Editing a nanobody against an Edaphobacter STAS domain-containing protein

The target, a STAS domain-containing protein from Edaphobacter, had this sequence: MSFRIERLVSEENAIVFIVCGRLDSECLNTLKELIEAEDAKIVLDLSEVTLAGREAATSLAGGDFKGIELRNCPAFLRGWIDTEQERITP

The starting binder was a 125-residue nanobody: QVQLVESGGGSVQAGGSLRLSCAASGSTSSILTAGWFRQAPGKEREGVAALNIPLGTTYYADSVKGRFTVSLDNAKNTVYLQMNSLKPEDTALYYCAAVEFVLLDPLDPRLYSYWGQGTQVTVSA

Modelled complex:
């Protein structure tokens, strides 16, 4: 198993998905499906991500996950996402 | 598929310098992290230096920090390891490795997919 996604309901009634392990294309596709099934505000918690593929930066910066709050993004990935966000929204 | 070929190994006296090269070919644009690893006889393979390619961030084992420098020449698809102030303890078979992910722990050899055959570095007292 390359990844695990945990679902929690926050104090604000937002749905928090905690992503653990590999943030690869399969994980991103699974997240997309889980998010589409929810009728609530979504937060992605990236604190347990240990590696990420190329699509992670582009998808999280403004692709299929546009407008979704990212929480606790590790440094090794944060800068890449920020660079992609600046490229999309100059 | 990515192929990696190391060069630049050899014998040198303590205090000397060597520069290792790792030429990459194939689907090299897919590579996001490159690293240098080493293995001495009877010991486990250990991370020496690594480079997060999208961000340009470098990582070093404590034992080599300040003495070794990893760098990338994108035009040549080549990763370098400049080794200065070499010690007998640096004697090992040095491997270049690469992977299609950015990593939380880029000095962990278990996370790498592509490996070269290795180049020997021998440092005499």
């Amino acid at each position: 198993m390359s990844f695990r996604i945990e679902r929690l309901v926050s104090e604000e009634n937002a749905i928090v998905f905690i992503v653990c392990g590999r943030l690869d294309s399969e994980c991103l596709n699974t997240l997309k499906e889980l998010i589409e099934a929810e009728d609530a505000k979504i937060v992605l918690d990236l604190s347990e991500v240990t590696l990420a593929g190329r699509e992670a930066a582009t998808s999280l910066a403004g692709g299929d996950f546009k407008g979704i709050e990212l929480r606790n993004c590790p440094a090794f990935l944060r800068g890449w996402i920020d660079t992609e966000q600046e490229r999309i929204t100059p | 598929q990515v192929q990696l070929v190391e060069s630049g190994g050899g014998s040198v006296q303590a205090g000397g310098s060597l520069r290792l090269s790792c030429a990459a070919s194939g689907s090299t644009s897919s590579i996001l992290t490159a690293g240098w690893f080493r293995q001495a006889p009877g010991k486990e393979r250990e991370g020496v230096a690594a480079l997060n390619i999208p961000l340009g961030t470098t990582y070093y084992a404590d034992s080599v920090k300040g003495r070794f420098t990893v760098s990338l020449d994108n035009a040549k698809n080549t990763v370098y390891l400049q080794m200065n102030s070499l010690k007998p303890e640096d004697t090992a078979l040095y491997y270049c490795a690469a992977v299609e992910f950015v990593l939380l722990d880029p000095l962990d050899p278990r996370l790498y997919s592509y490996w070269g055959q290795g180049t020997q570095v021998t440092v005499s007292a």

Numbering runs sequentially along each chain, without an antibody scheme. All structures and changes in binding came from computation, not experiment.

The site combined target loop residues, including R22 and T50 to G53, with the helical residues R54, F76, G79 and W80. In the binder's third binding loop, CDR3, F101 to L104 lay along the target loop, with V102 and L104 making backbone hydrogen bonds to target A52 and T50. Binder L32 in CDR1, and P54 and L55 in CDR2, gathered around target W80. Each variant was compared with its parent, the best design so far.

The first variant carried P54E and was predicted to bind about as tightly as the parent. The glutamate in CDR2 kept proline's contact with target W80 and added a salt bridge to target R54, but sat near the like charge of target E84. Binder S29 lost its backbone hydrogen bond to target R54, and binder V102 its packing against target A52. Gains and losses may have cancelled, and the parent stayed.

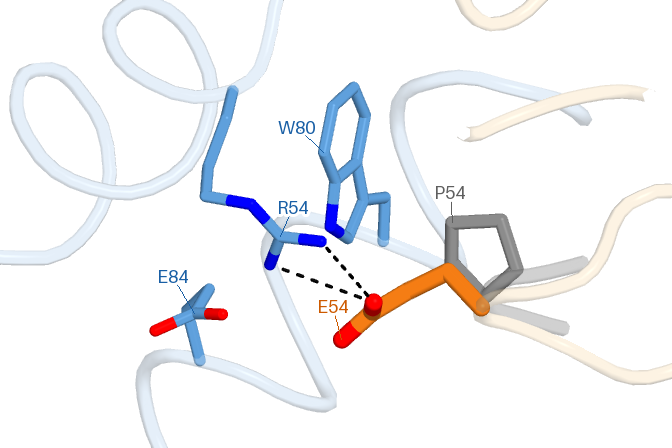
P54E is shown with the old side chain gray, the new one orange, and target R54, W80 and E84 blue. In every panel, a dashed line is a polar contact in that particular model; some don't hold up in repeat predictions, and the text doesn't count them.

According to the prediction, L55H+F101S bound far worse than the parent. Binder L55 had rested against target G79 and W80, and binder F101 against target R22, L51, A52 and G53. The variant could not be placed reliably on the target, so its contacts were unknown, and neither edit could be blamed alone.

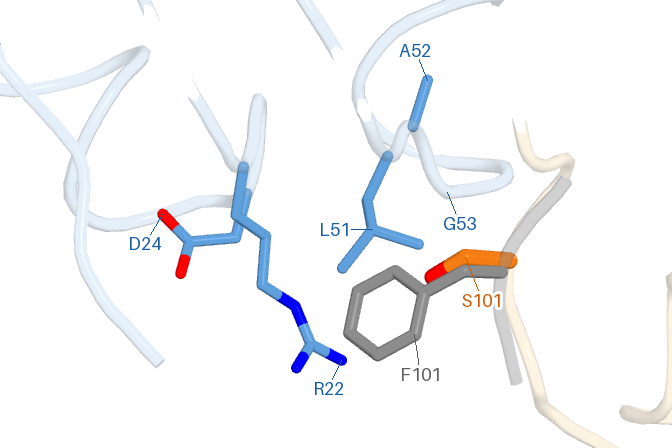
F101S is shown with target R22, D24, L51, A52 and G53.

The modelled complex with the S30E variant held together more tightly than the parent's. Serine in CDR1 had only grazed target R54, whereas the longer, negatively charged glutamate formed a salt bridge with it. Unlike P54E, this edit reached the arginine without giving up other contacts, which probably explained the gain. S30E was carried forward.

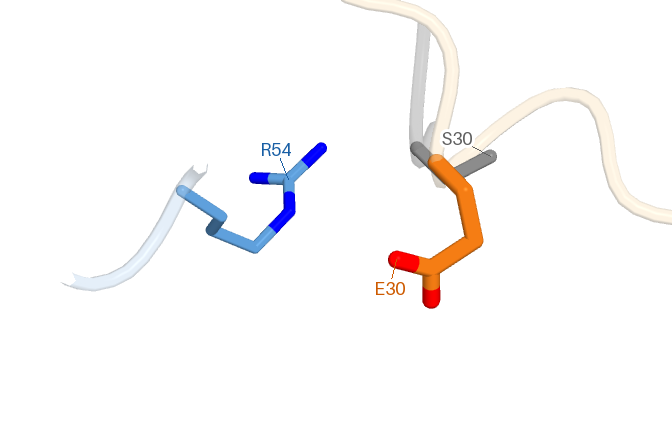
S30E is shown with target R54.

For F101K, predicted affinity fell steeply from the parent's. The phenylalanine had covered target R22 and L51 to G53, and no trustworthy pose emerged with lysine. A positive charge beside that arginine was a plausible cause, though no contacts could confirm it.

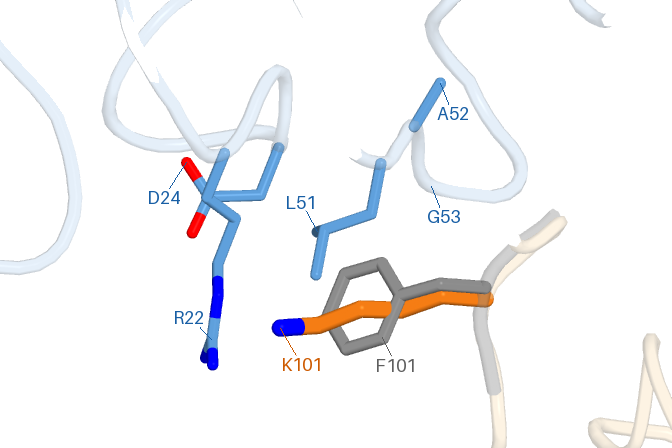
F101K is laid onto the earlier design's pose, with target R22, D24, L51, A52 and G53.

For L103A, computed binding came out level with the parent's. Leucine had leaned on target L51, while alanine only brushed target T50, L51 and F76. Binder L111 now met target L51, perhaps making up for the lost nonpolar contact. The parent was unchanged.

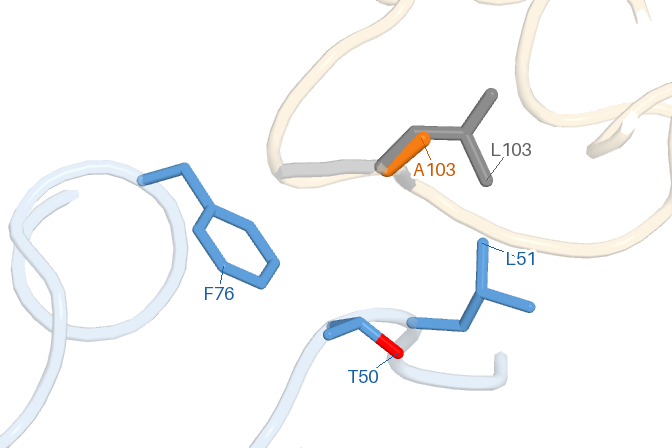
L103A is shown with target T50, L51 and F76.

V102W+L104H left the nanobody a much weaker binder in the prediction. Both backbone hydrogen bonds survived, but tryptophan gave up valine's contact with target W80 while gaining target L51 and P74, and histidine lost leucine's contact with target F76. Binder L55 also left target W80 and, with binder N52, met target F76. Disturbed packing around these two aromatics may have been responsible, but the edits could not be separated.

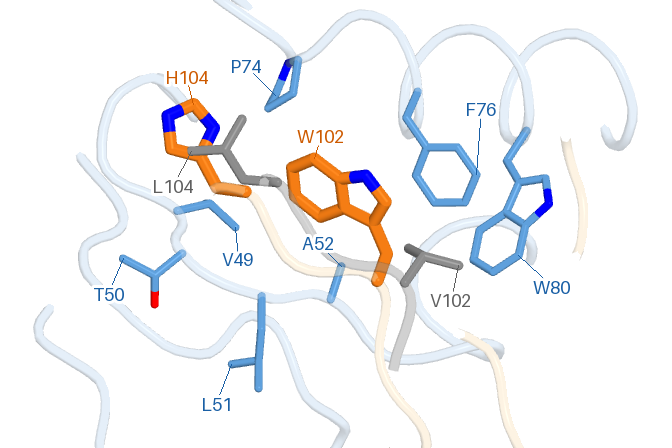
V102W+L104H is shown with target residues including T50, A52, F76 and W80.

Next came L103W+L104I, predicted to bind more loosely than the parent. Tryptophan still touched target L51, and isoleucine preserved the contacts with target T50 and F76. Elsewhere, binder F101 lost target R22, while binder N52 gained a hydrogen bond to the backbone of target F76 and binder L55 settled against that residue. These mixed changes did not clearly explain the loss.

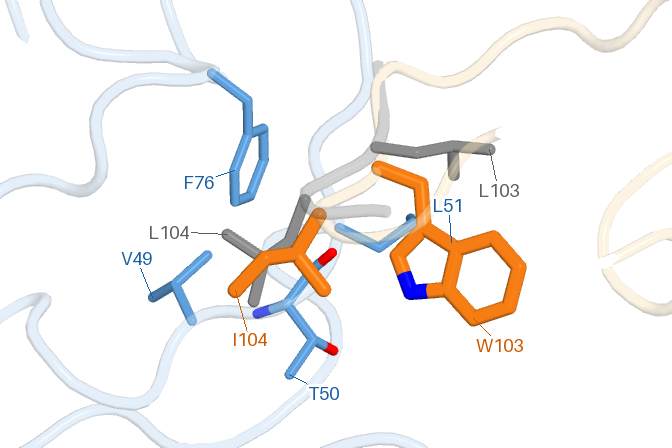
L103W+L104I is shown with target V49, T50, L51 and F76.

The prediction had L55W binding far worse than the parent. This CDR2 position kept target W80 but exchanged target G79 for T83. Glycine leaves a shallow spot on a helix, and the large indole ring may have been unable to sit there as leucine had.

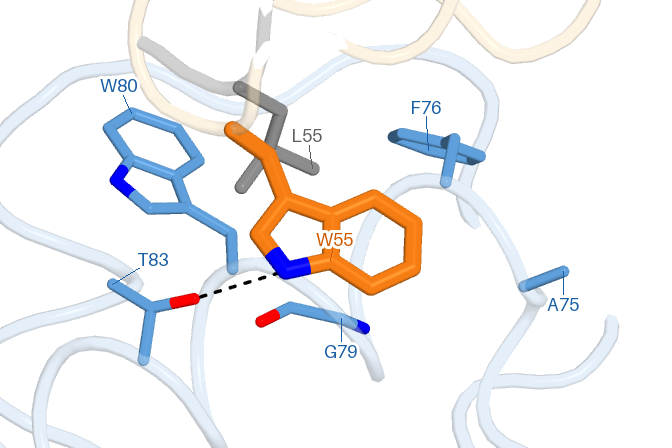
L55W is shown with target A75, F76, G79, W80 and T83.

The computed complex with L55Y was less tight than the parent's. Tyrosine touched target G79 and W80 just as leucine had, so the contacts alone gave no reason. Together with L55W, the result suggested that this position tolerated large rings poorly.

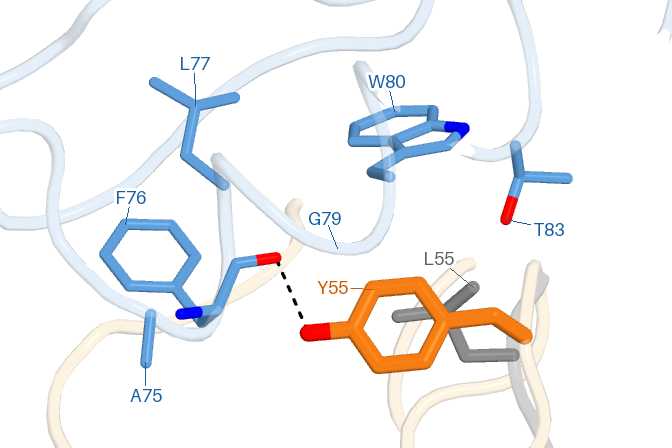
L55Y is shown with target residues including F76, G79, W80 and T83.

With L104R, predicted affinity improved on the parent's. Arginine retained the backbone hydrogen bond to target T50 and the packing against target T50 and F76, and added hydrogen bonds to the backbone of target S47 and V49. Its hydrocarbon stem apparently stood in for leucine, while its polar tip suited the loop's carbonyl oxygens. L104R joined S30E in the parent.

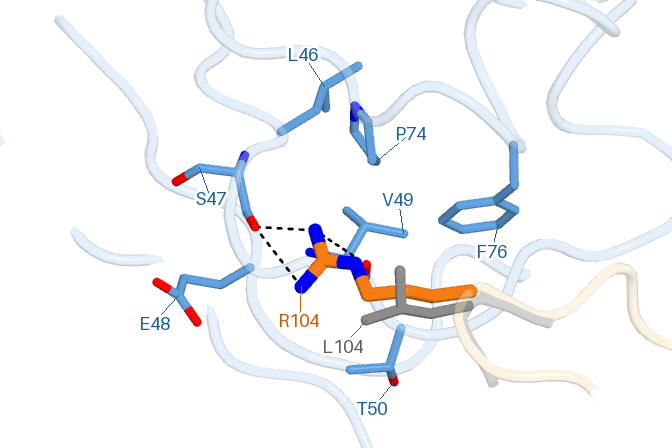
L104R is shown with target residues including S47, V49, T50 and F76.

Binding computed for F101L showed a loss relative to the parent. Leucine still met target R22, L51 and A52 but no longer reached target G53. In this parent, the smaller side chain may have covered too little of the loop.

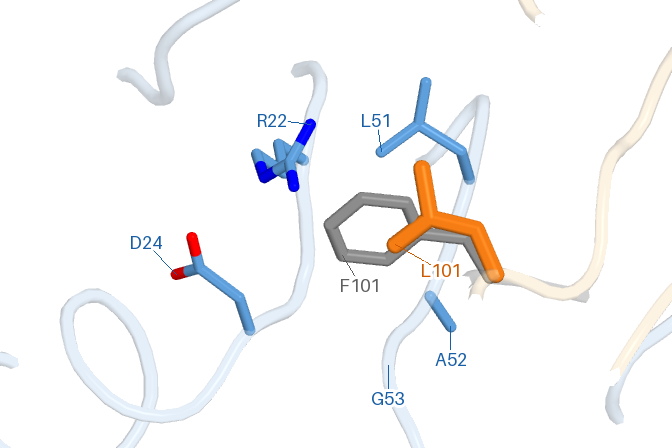
F101L is shown with target R22, D24, L51, A52 and G53.

F101L+S113A made the nanobody a far weaker predicted binder than the parent. Leucine again lost target G53, and neither serine nor alanine at binder position 113 in CDR3 had a lasting contact with the target. The drop exceeded that for F101L alone, implicating S113A, though the contacts did not show why.

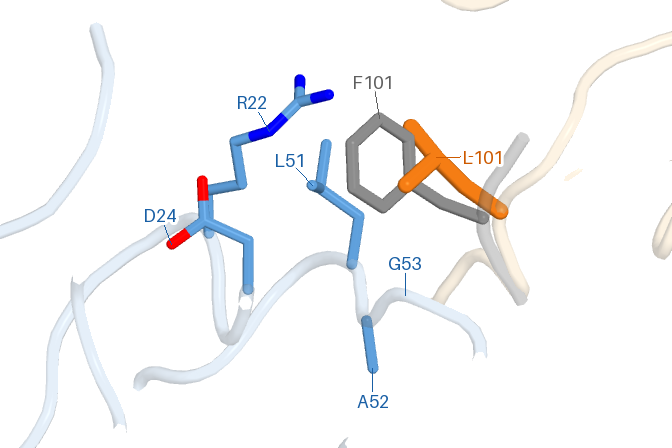
F101L from this pair of edits is shown with target R22, D24, L51, A52 and G53.

The next variant, L103A+S113D, was predicted to bind more tightly than the parent. Aspartate formed a salt bridge with target R22, where serine had made no steady contact. Alanine again largely ceded target L51 to binder L111, and binder F101 gained contact with target D24. Since L103A alone had been neutral in an earlier parent, the salt bridge was the likelier source of the gain. Both edits were carried forward.

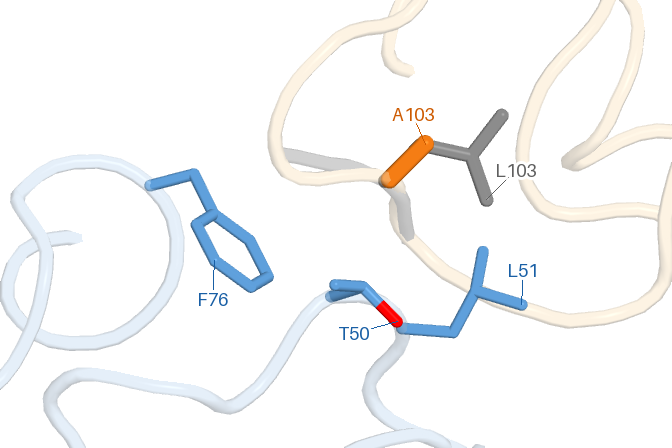
L103A is shown with target T50, L51 and F76.

By the prediction, L55S bound much as the parent did. Serine gave up leucine's contacts with target G79 and W80, and binder P54 also came away from target W80. Leucine's packing therefore seemed to contribute little, so the earlier aromatic edits had probably suffered from their bulk. The parent kept leucine.

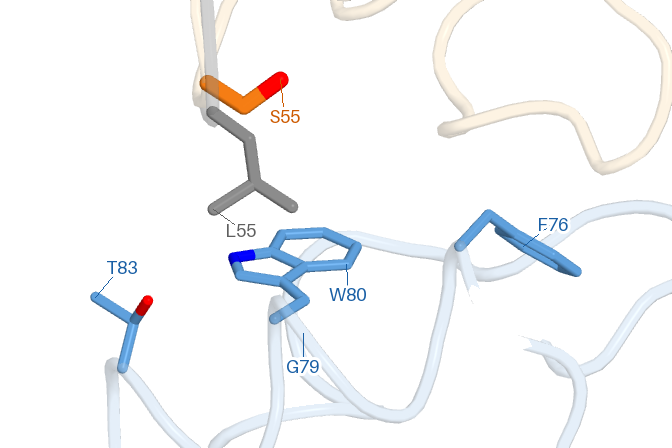
L55S is shown with target F76, G79, W80 and T83.

The modelled complex with F101E was about as tight as the parent's. Glutamate lost the ring's contact with target D24 but kept target R22, L51, A52 and G53, forming a salt bridge with the arginine. Binder V99 also reached target L51. These additions may have offset the missing ring, and the edit was not retained.

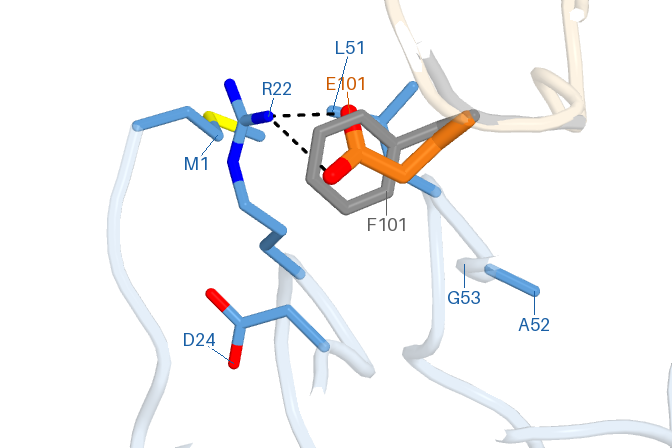
F101E is shown with target M1, R22, D24, L51, A52 and G53.

When F101L was made in the current parent, predicted affinity rose. Leucine kept target R22, L51 and A52 but lost target D24 and G53. Binder V99 gained target L51 and binder L55 gained target T83, while binder S29 and L32 lost their contacts with target R54. Leucine's own partners were the same as when it had hurt, so the reversal pointed to its surroundings: L103A+S113D may have let CDR3 settle differently around a smaller residue. F101L was kept.

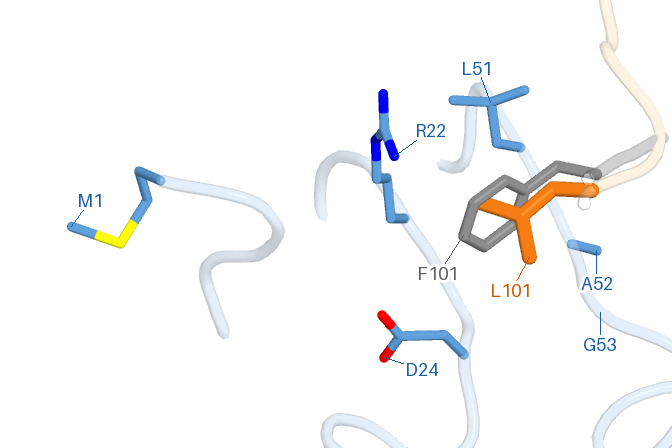
F101L is shown with target M1, R22, D24, L51, A52 and G53.

The best design overall carried S30E+F101L+L103A+L104R+S113D. It had a confidently modelled interface and was predicted to bind far better than the start. Its sequence was: QVQLVESGGGSVQAGGSLRLSCAASGSTSEILTAGWFRQAPGKEREGVAALNIPLGTTYYADSVKGRFTVSLDNAKNTVYLQMNSLKPEDTALYYCAAVELVARDPLDPRLYDYWGQGTQVTVSA

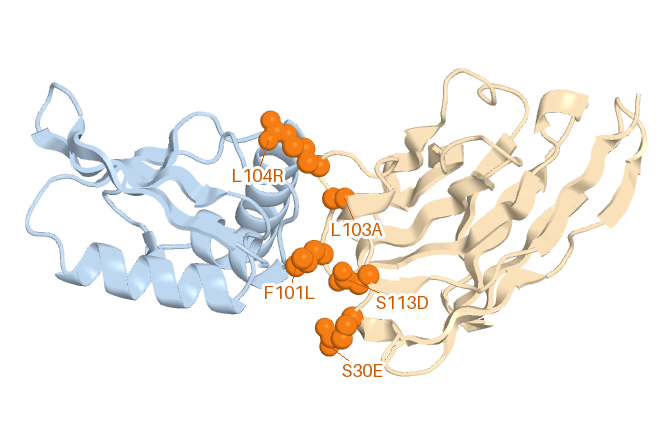
The final complex is shown with the target pale blue, the binder pale orange, and side chains that differ from the start as orange spheres.

The predictions favored a binder whose CDR3 paired its backbone with target A52 and T50 through positions 102 and 104. Valine at binder 102 fitted against target F76 and W80, and arginine at 104 combined packing with hydrogen bonds to the target backbone. Nonpolar binder residues V99, L101 and L111 covered target L51, with alanine sufficient at 103, while binder L32, P54 and L55 surrounded target W80. Acidic side chains were favored at binder 113, facing target R22, and at binder 30, although the latter's salt bridge to target R54 was not among the final contacts.

At binder 101, leucine was favored only once L103A+S113D was present, a setting that also tolerated glutamate. The predictions argued against lysine at 101, large aromatics at 55, and alanine at 113 alongside F101L. They also disfavored the paired edits that put tryptophan at 102 or 103, so added bulk was a poorer guide than matching the target's charges and exposed backbone.